Designing a minibinder for a Streptomyces helix-turn-helix regulator

How can a small helical protein cover an oily patch while satisfying the polar groups around it? That is the problem posed by this site on a helix-turn-helix transcriptional regulator from Streptomyces, where leucine, isoleucine and valine side chains lie among acids and glutamines. Nothing here is measured in a lab: every structure and every outcome is a computed prediction.

The target sequence: MPDSRHSAPSNSAHIGLVLEQICRQARLTPRTLAHKTGTAPGYVIEVLAGRNFPTRNFTVRCAQACGADTQVLIKIWDDERARATPRAHTSTDNRQSRTEEP

The starting binder, 69 residues long: PSLIDRMIAFHRSVQENAKSERVRMFAYYLRLTLERLKRKGLDSEADLERFRAKERYMVYMAEKEAANQ

Predicted starting complex, target first:
């Protein structure tokens, strides 16, 4: 069963993988990144491992520290957050205000 | 197709075909970045040369990952 229409095969925090790669290209260790972003090192480690979905603010600060395009990272953040959020037409909700009309 | 269009297509292909989620997600990042440069008209040869290292890095990572599979 596909989780999404395209490149989102799991519900893990895939944006963390992008942030890790950008951090590596910027030659920053997770510890240095934590310092530059004002964030706890344990949090950074979990985010870069893809185990924890980063906050929007951390994503921005990470992009700035690494010299990456913040607007691109925010777009990815938005897409990944939307992928992680179940669609409203799942049948687990007793609310039926939305029919499954495409 | 223009050079930037070919680079976008290349990274889209990596996004769709690479076995590693890390590689696919980084290709996605590079593709979006190129699309933004194209929208802003910042797609001169000098601008795109700066991305050539990232493009070759992504190809290297995709090939390395394929060899590990």

The starting binder meets the target mainly through its second helix, with some help from its third. Each candidate is made from, and compared with, the best design so far, called the template.

What does Arg24Asp do, reversing the charge of a second-helix binder residue with no steady target contact? The candidate is a poorer predicted binder. Asp24 hydrogen-bonds to the target's Gln21 and Gln25, but the binder sits differently, so these bonds may come at the expense of the original fit. The template stays.

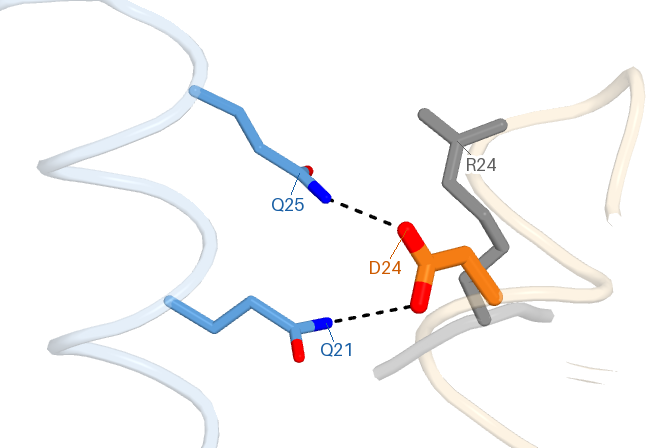
Arg24Asp near the target's Gln21 and Gln25, with the old binder laid onto the new pose, the old side chain gray, the new one orange and target residues blue. Here and below, any dashes link polar atoms that lie close in one sampled model; only those that persist from model to model count as bonds in the text.

How do Met25Phe and Tyr28Phe fare together? In the binder's second helix, Met25 rests on the target's His14, Val18 and Glu80, while Tyr28 lies against Ile76 and hydrogen-bonds to Asp79. Predicted affinity is lower, and the pair is dropped. The candidate cannot be placed reliably on the target. Phe28 lacks the hydroxyl that could bond to Asp79, a plausible cost, though the two changes cannot be separated here.

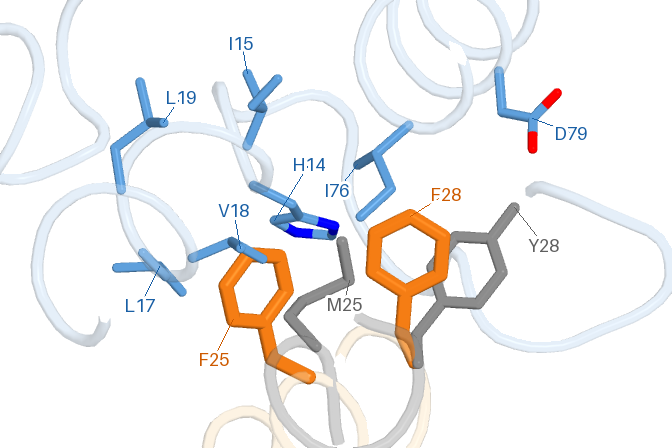
Met25Phe and Tyr28Phe laid onto the earlier design's pose, near target residues including His14, Val18, Ile76 and Asp79.

What about Tyr28Lys alone, replacing the ring that touches the target's Ile76 and bonds to its Asp79? This candidate is expected to be a stronger binder and becomes the template. Lys28 still lies against Ile76 and now forms a salt bridge with Asp79. Lysine probably suits this border between oily and acidic surface because it offers a hydrocarbon stem with a positive tip. The gain comes even though the binder's Arg36 loses a hydrogen bond to the target's Gln71.

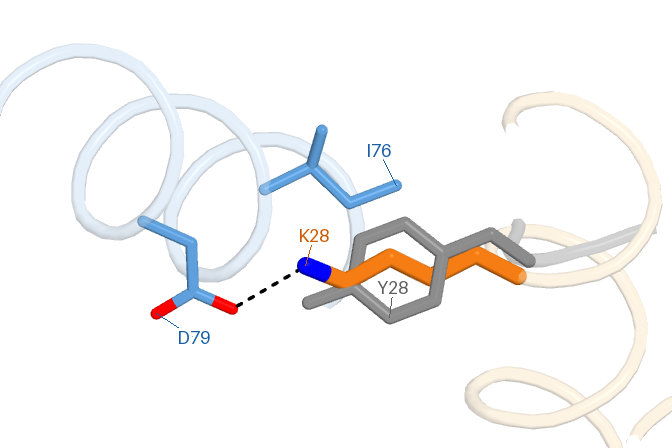
Tyr28Lys with the target's Ile76 and Asp79.

What follows from Tyr60Glu, at a position in the binder's third helix that has no lasting contact with the target? The change is expected to reduce affinity and is not kept. Glu60 makes no steady contact either, so the interface offers no direct explanation.

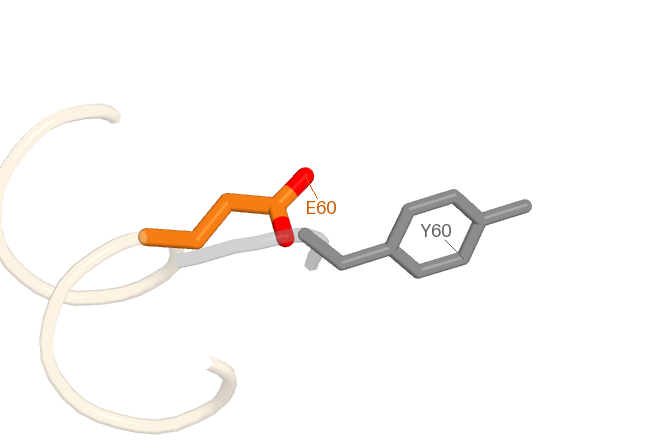
Tyr60Glu, with the old binder laid onto the new pose and no target residue near enough to draw.

How does the binder respond to Phe26His with Arg36His? Phe26 leans on the target's Gln21. Farther along the second helix, Arg36 touches the target's Asp69, Gln71 and Val72 and forms a salt bridge with Asp69. The result is a much poorer predicted binder, so the template stands. The pose shifts: His26 now meets the target's Val72 and Ile76, and His36 hydrogen-bonds to its Glu20 and Gln21. The binder's Leu32 leaves Val72, and its Met58 leaves Gln21. The original arrangement seems disrupted, though neither histidine can be singled out.

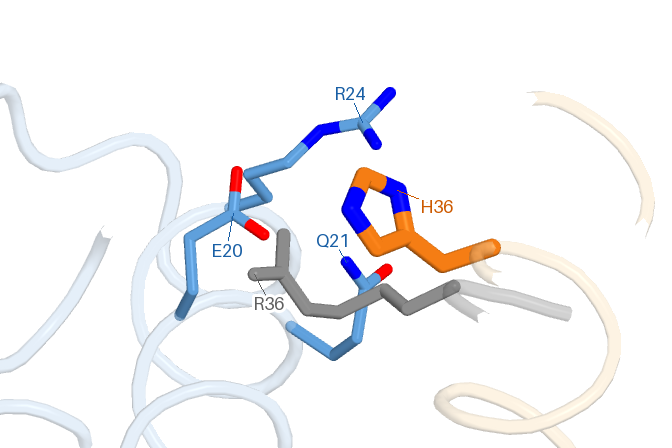
Arg36His near the target's Glu20, Gln21 and Arg24, with the old binder laid onto the new pose.

What is the effect of Met25Glu with Glu65Gln? The binder's Met25 covers the target's His14, Val18 and Glu80, and its third-helix Glu65 forms a salt bridge with the target's Arg24. Predicted affinity is far lower, and both changes are discarded. No trustworthy pose emerges. Glu25 would put a negative charge beside oily Val18 and acidic Glu80, while Gln65 gives up a charge pairing, and either could contribute.

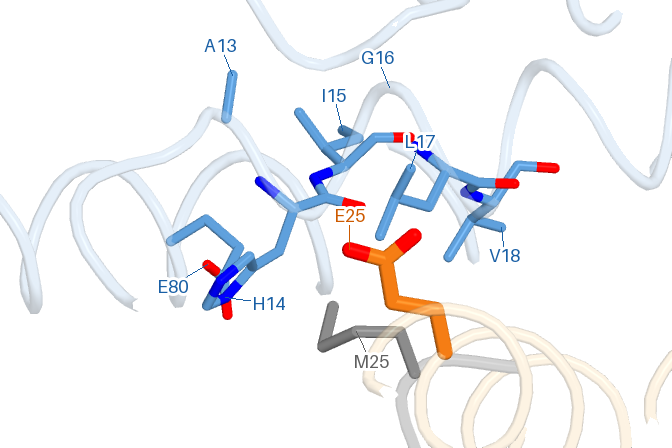
Met25Glu laid onto the earlier design's pose, near target residues including His14, Val18 and Glu80.

Where do Arg36Ser and Glu55Asn lead? The binder's Arg36 spans the target's Asp69, Gln71 and Val72, pairing its charge with Asp69, whereas Glu55 in the third helix has no steady partner. The candidate is expected to be a much stronger binder and takes over as the template. Ser36 hydrogen-bonds to Asp69, Asn55 hydrogen-bonds to the target's Gln25, and the binder's Tyr57 regains a contact with the target's Gln21. A small serine may let the helix settle against the Asp69 loop, and asparagine removes a negative charge facing an acid-rich site. The credit belongs to the pair.

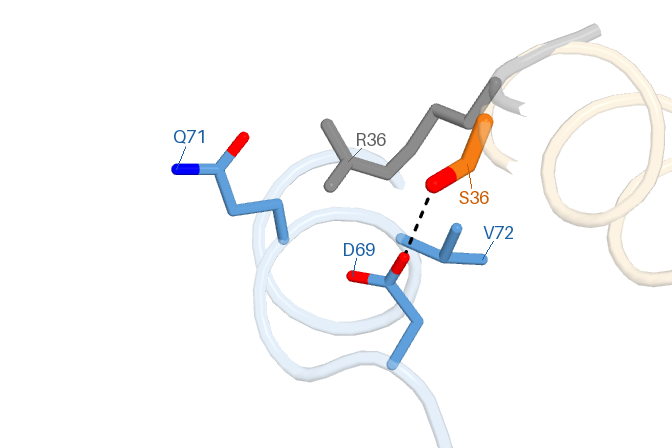
Arg36Ser with the target's Asp69, Gln71 and Val72.

What comes of Leu32Gly with Asn55Gly? The binder's Leu32 nestles against the target's Val72, Lys75 and Ile76, and Asn55 bonds to its Gln25. These changes are expected to reduce affinity sharply and are left behind. The binder's position becomes uncertain. Glycine has no side chain to cover the oily patch and tends to destabilize helices, so both packing and fold may suffer.

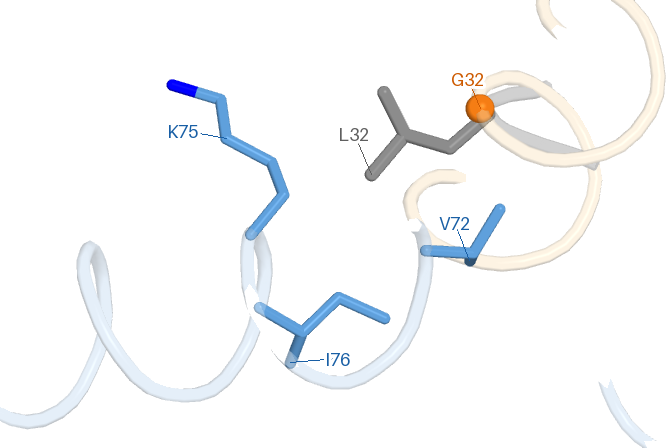
Leu32Gly laid onto the earlier design's pose, beside the target's Val72, Lys75 and Ile76.

What does Lys40Leu do, given that this second-helix lysine of the binder forms a salt bridge with the target's Asp69? Predicted affinity is about the same, and the template keeps its lysine. Leu40 finds no steady contact. The bridge apparently adds little, as is common for charge pairs exposed to water.

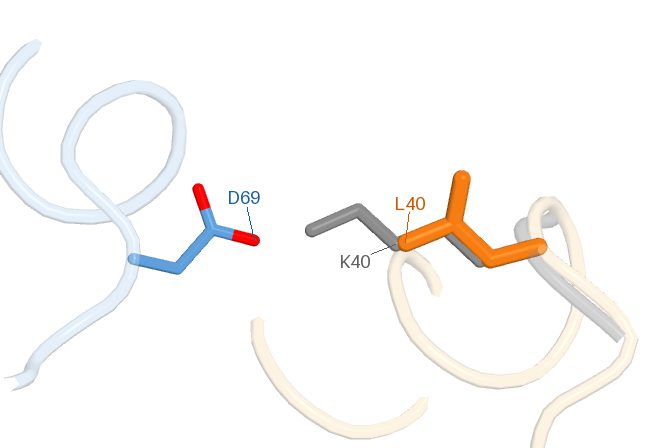
Lys40Leu with the target's Asp69.

And Glu21Asp, which shortens the second-helix binder acid that touches and hydrogen-bonds to the target's His14? The candidate is a comparable predicted binder and does not replace the template. Asp21 preserves both interactions, suggesting that either acid can reach the histidine.

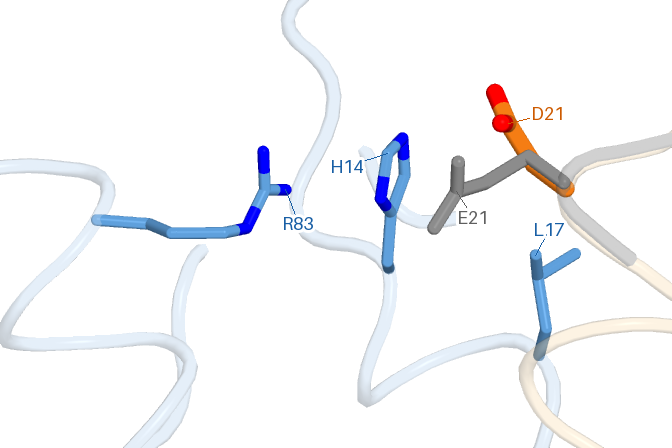
Glu21Asp with the target's His14, Leu17 and Arg83.

How do Ser36His and Lys40Asn play out? Both binder residues engage the target's Asp69, the serine through a hydrogen bond and the lysine through a salt bridge. The candidate is expected to be a weaker binder and is set aside. His36 touches and bonds to Asp69, while Asn40 has no steady partner. The binder's Met25 gains contact with the target's Ile15, but Lys54 and Asn55 lose their hydrogen bonds to the target's Gly67 backbone and Gln25. Since leucine is tolerated at position 40, the bulkier histidine is the likelier cause, though it is not tested alone.

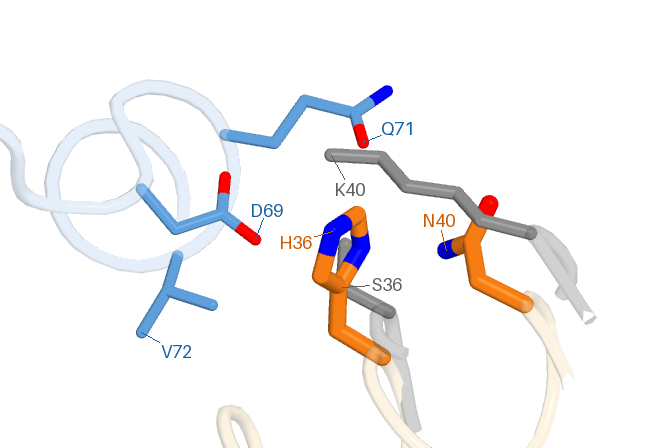
Ser36His and Lys40Asn with the target's Asp69, Gln71 and Val72.

What happens with Tyr57Phe, which removes the hydroxyl from a third-helix binder ring resting on the target's Gln21? Predicted affinity is essentially unchanged, as is the template. Phe57 rests on the same glutamine, so the hydroxyl seems dispensable.

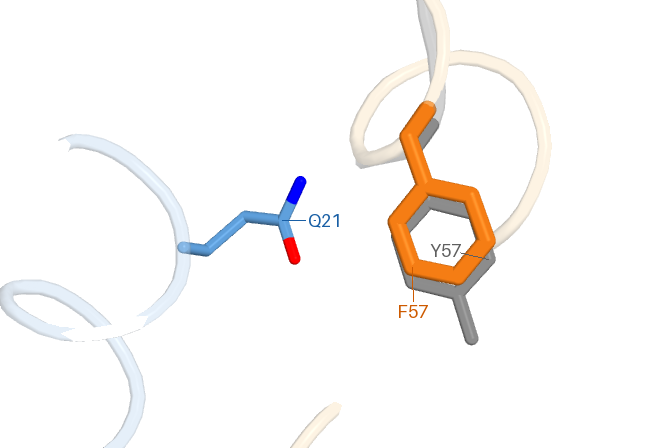
Tyr57Phe with the target's Gln21.

What about Arg22Lys together with Met25Phe? In the template's second helix, Arg22 lies against the target's Leu17, and Met25 against its His14, Val18 and Glu80. The candidate is expected to bind about equally well and is not adopted. Lys22 keeps the Leu17 contact. Phe25 touches the target's His14, Ile15, Ile76 and Glu80, while the binder's Lys54 loses its bond to the Gly67 backbone. Position 25 appears to have room for a ring, which hints that Tyr28Phe is the costlier half of the earlier phenylalanine pair, although the templates differ.

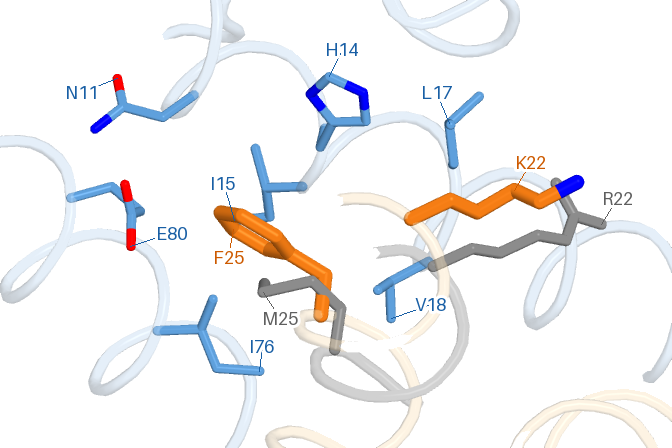
Met25Phe and Arg22Lys near target residues including His14, Ile15, Leu17, Ile76 and Glu80.

How does the binder take Arg22Phe with Ser36Tyr? Its Arg22 touches the target's Leu17, and its Ser36 hydrogen-bonds to the target's Asp69. This is a far poorer predicted binder, and neither change is retained. Phe22 still meets Leu17, but Tyr36 presses on Asp69 without a hydrogen bond, and the binder's Lys40 loses its salt bridge there. Crowding at position 36 would fit the histidine results, although Phe22 may share the blame.

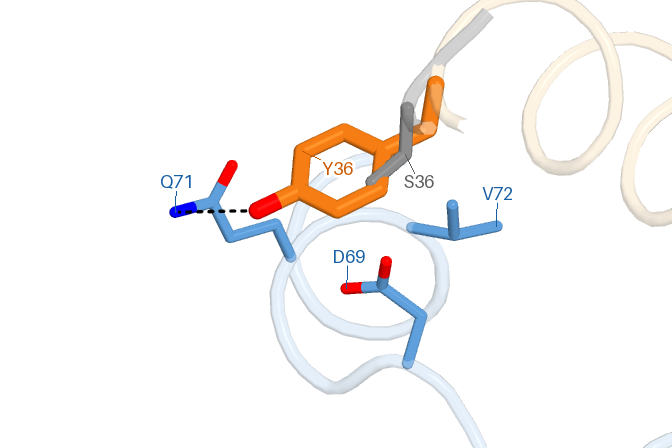
Ser36Tyr with the target's Asp69, Gln71 and Val72.

What results from Asn55His, at the binder position that hydrogen-bonds to the target's Gln25? The change is expected to leave affinity much as it is, so asparagine stays. His55 only grazes Gln25. That hydrogen bond therefore seems inessential, and the earlier gain may owe more to Ser36 or to the removal of glutamate's charge.

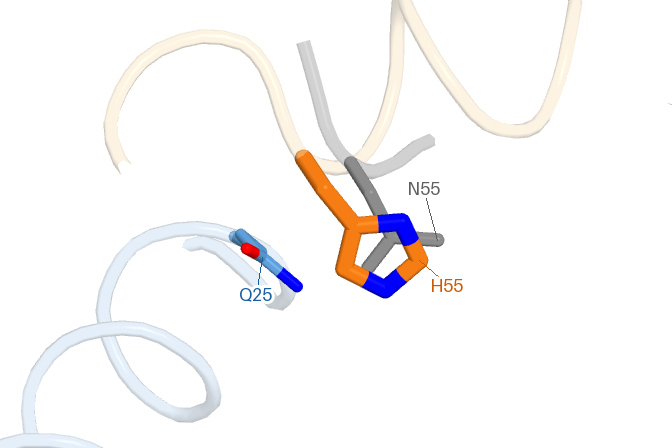
Asn55His with the target's Gln25.

What does Phe26Asn do where the binder's ring leans on the target's Gln21? Predicted affinity is lower, and the template keeps Phe26. Asn26 makes only a glancing contact with the target's Val18. A short polar side chain probably cannot replace the ring's broad nonpolar face, which also fits the result with histidine here.

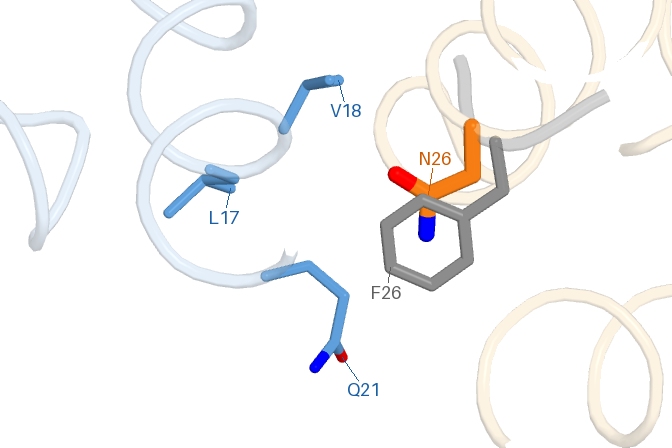
Phe26Asn with the target's Leu17, Val18 and Gln21.

How do Leu32Tyr and Lys54Ile fare? The binder's Leu32 sits against the target's Val72, Lys75 and Ile76. In the third helix, Lys54 hydrogen-bonds through its own backbone to the target's Gln25 and also bonds to the backbone of Gly67. The candidate is expected to be a much weaker binder and is passed over. Tyr32 keeps Lys75 and Ile76 and bonds to Asp79, but leaves Val72, while Ile54 has no steady contact. The binder's Arg22 gains a salt bridge with the target's Glu20, yet Asn55 loses Gln25, and Tyr57 and Met58 lose Gln21. The third helix seems to lose its footing, through either change or both.

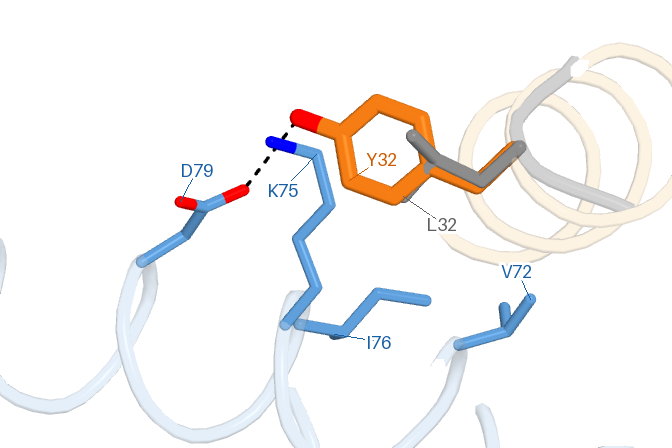
Leu32Tyr with the target's Val72, Lys75, Ile76 and Asp79.

The best design overall carries Tyr28Lys, Arg36Ser and Glu55Asn. It is a far better predicted binder than the start, with a confidently modelled interface.

Its sequence: PSLIDRMIAFHRSVQENAKSERVRMFAKYLRLTLESLKRKGLDSEADLERFRAKNRYMVYMAEKEAANQ

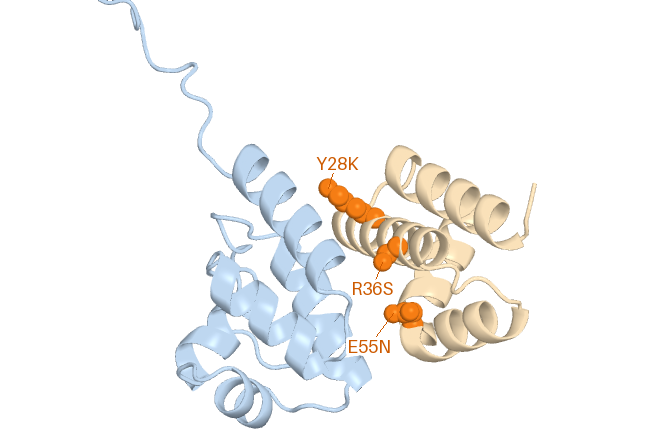
The final complex, with the target pale blue, the binder pale orange and the side chains that differ from the start as orange spheres.

So what does this target want from a binder? The predictions favor a nonpolar core along the binder's second helix: methionine or phenylalanine at 25 beside the target's His14, phenylalanine at 26 against Gln21, and leucine at 32 on Val72 and Ile76. The binder's Tyr29 spans the target's Val18, Ile22, Val72, Leu73 and Ile76 and looks central, though it is never varied.

Around that core, they favor lysine at binder position 28 for the target's Asp79, and a small serine at 36 for Asp69, paired with an uncharged residue at 55 near Gln25. In the third helix, Lys54 bonds to Gln25, while a ring at 57 and Met58 rest on Gln21. There is latitude at binder positions 21, for either acid, and 40, for lysine or leucine.

The predictions argue against acids at binder positions 24 and 60 and asparagine at 26. On the less certain evidence of paired changes, they also discourage an acid at 25, phenylalanine at 28, glycine or tyrosine at 32, and rings at 36. New hydrogen bonds do not rescue the candidates that lose their existing fit.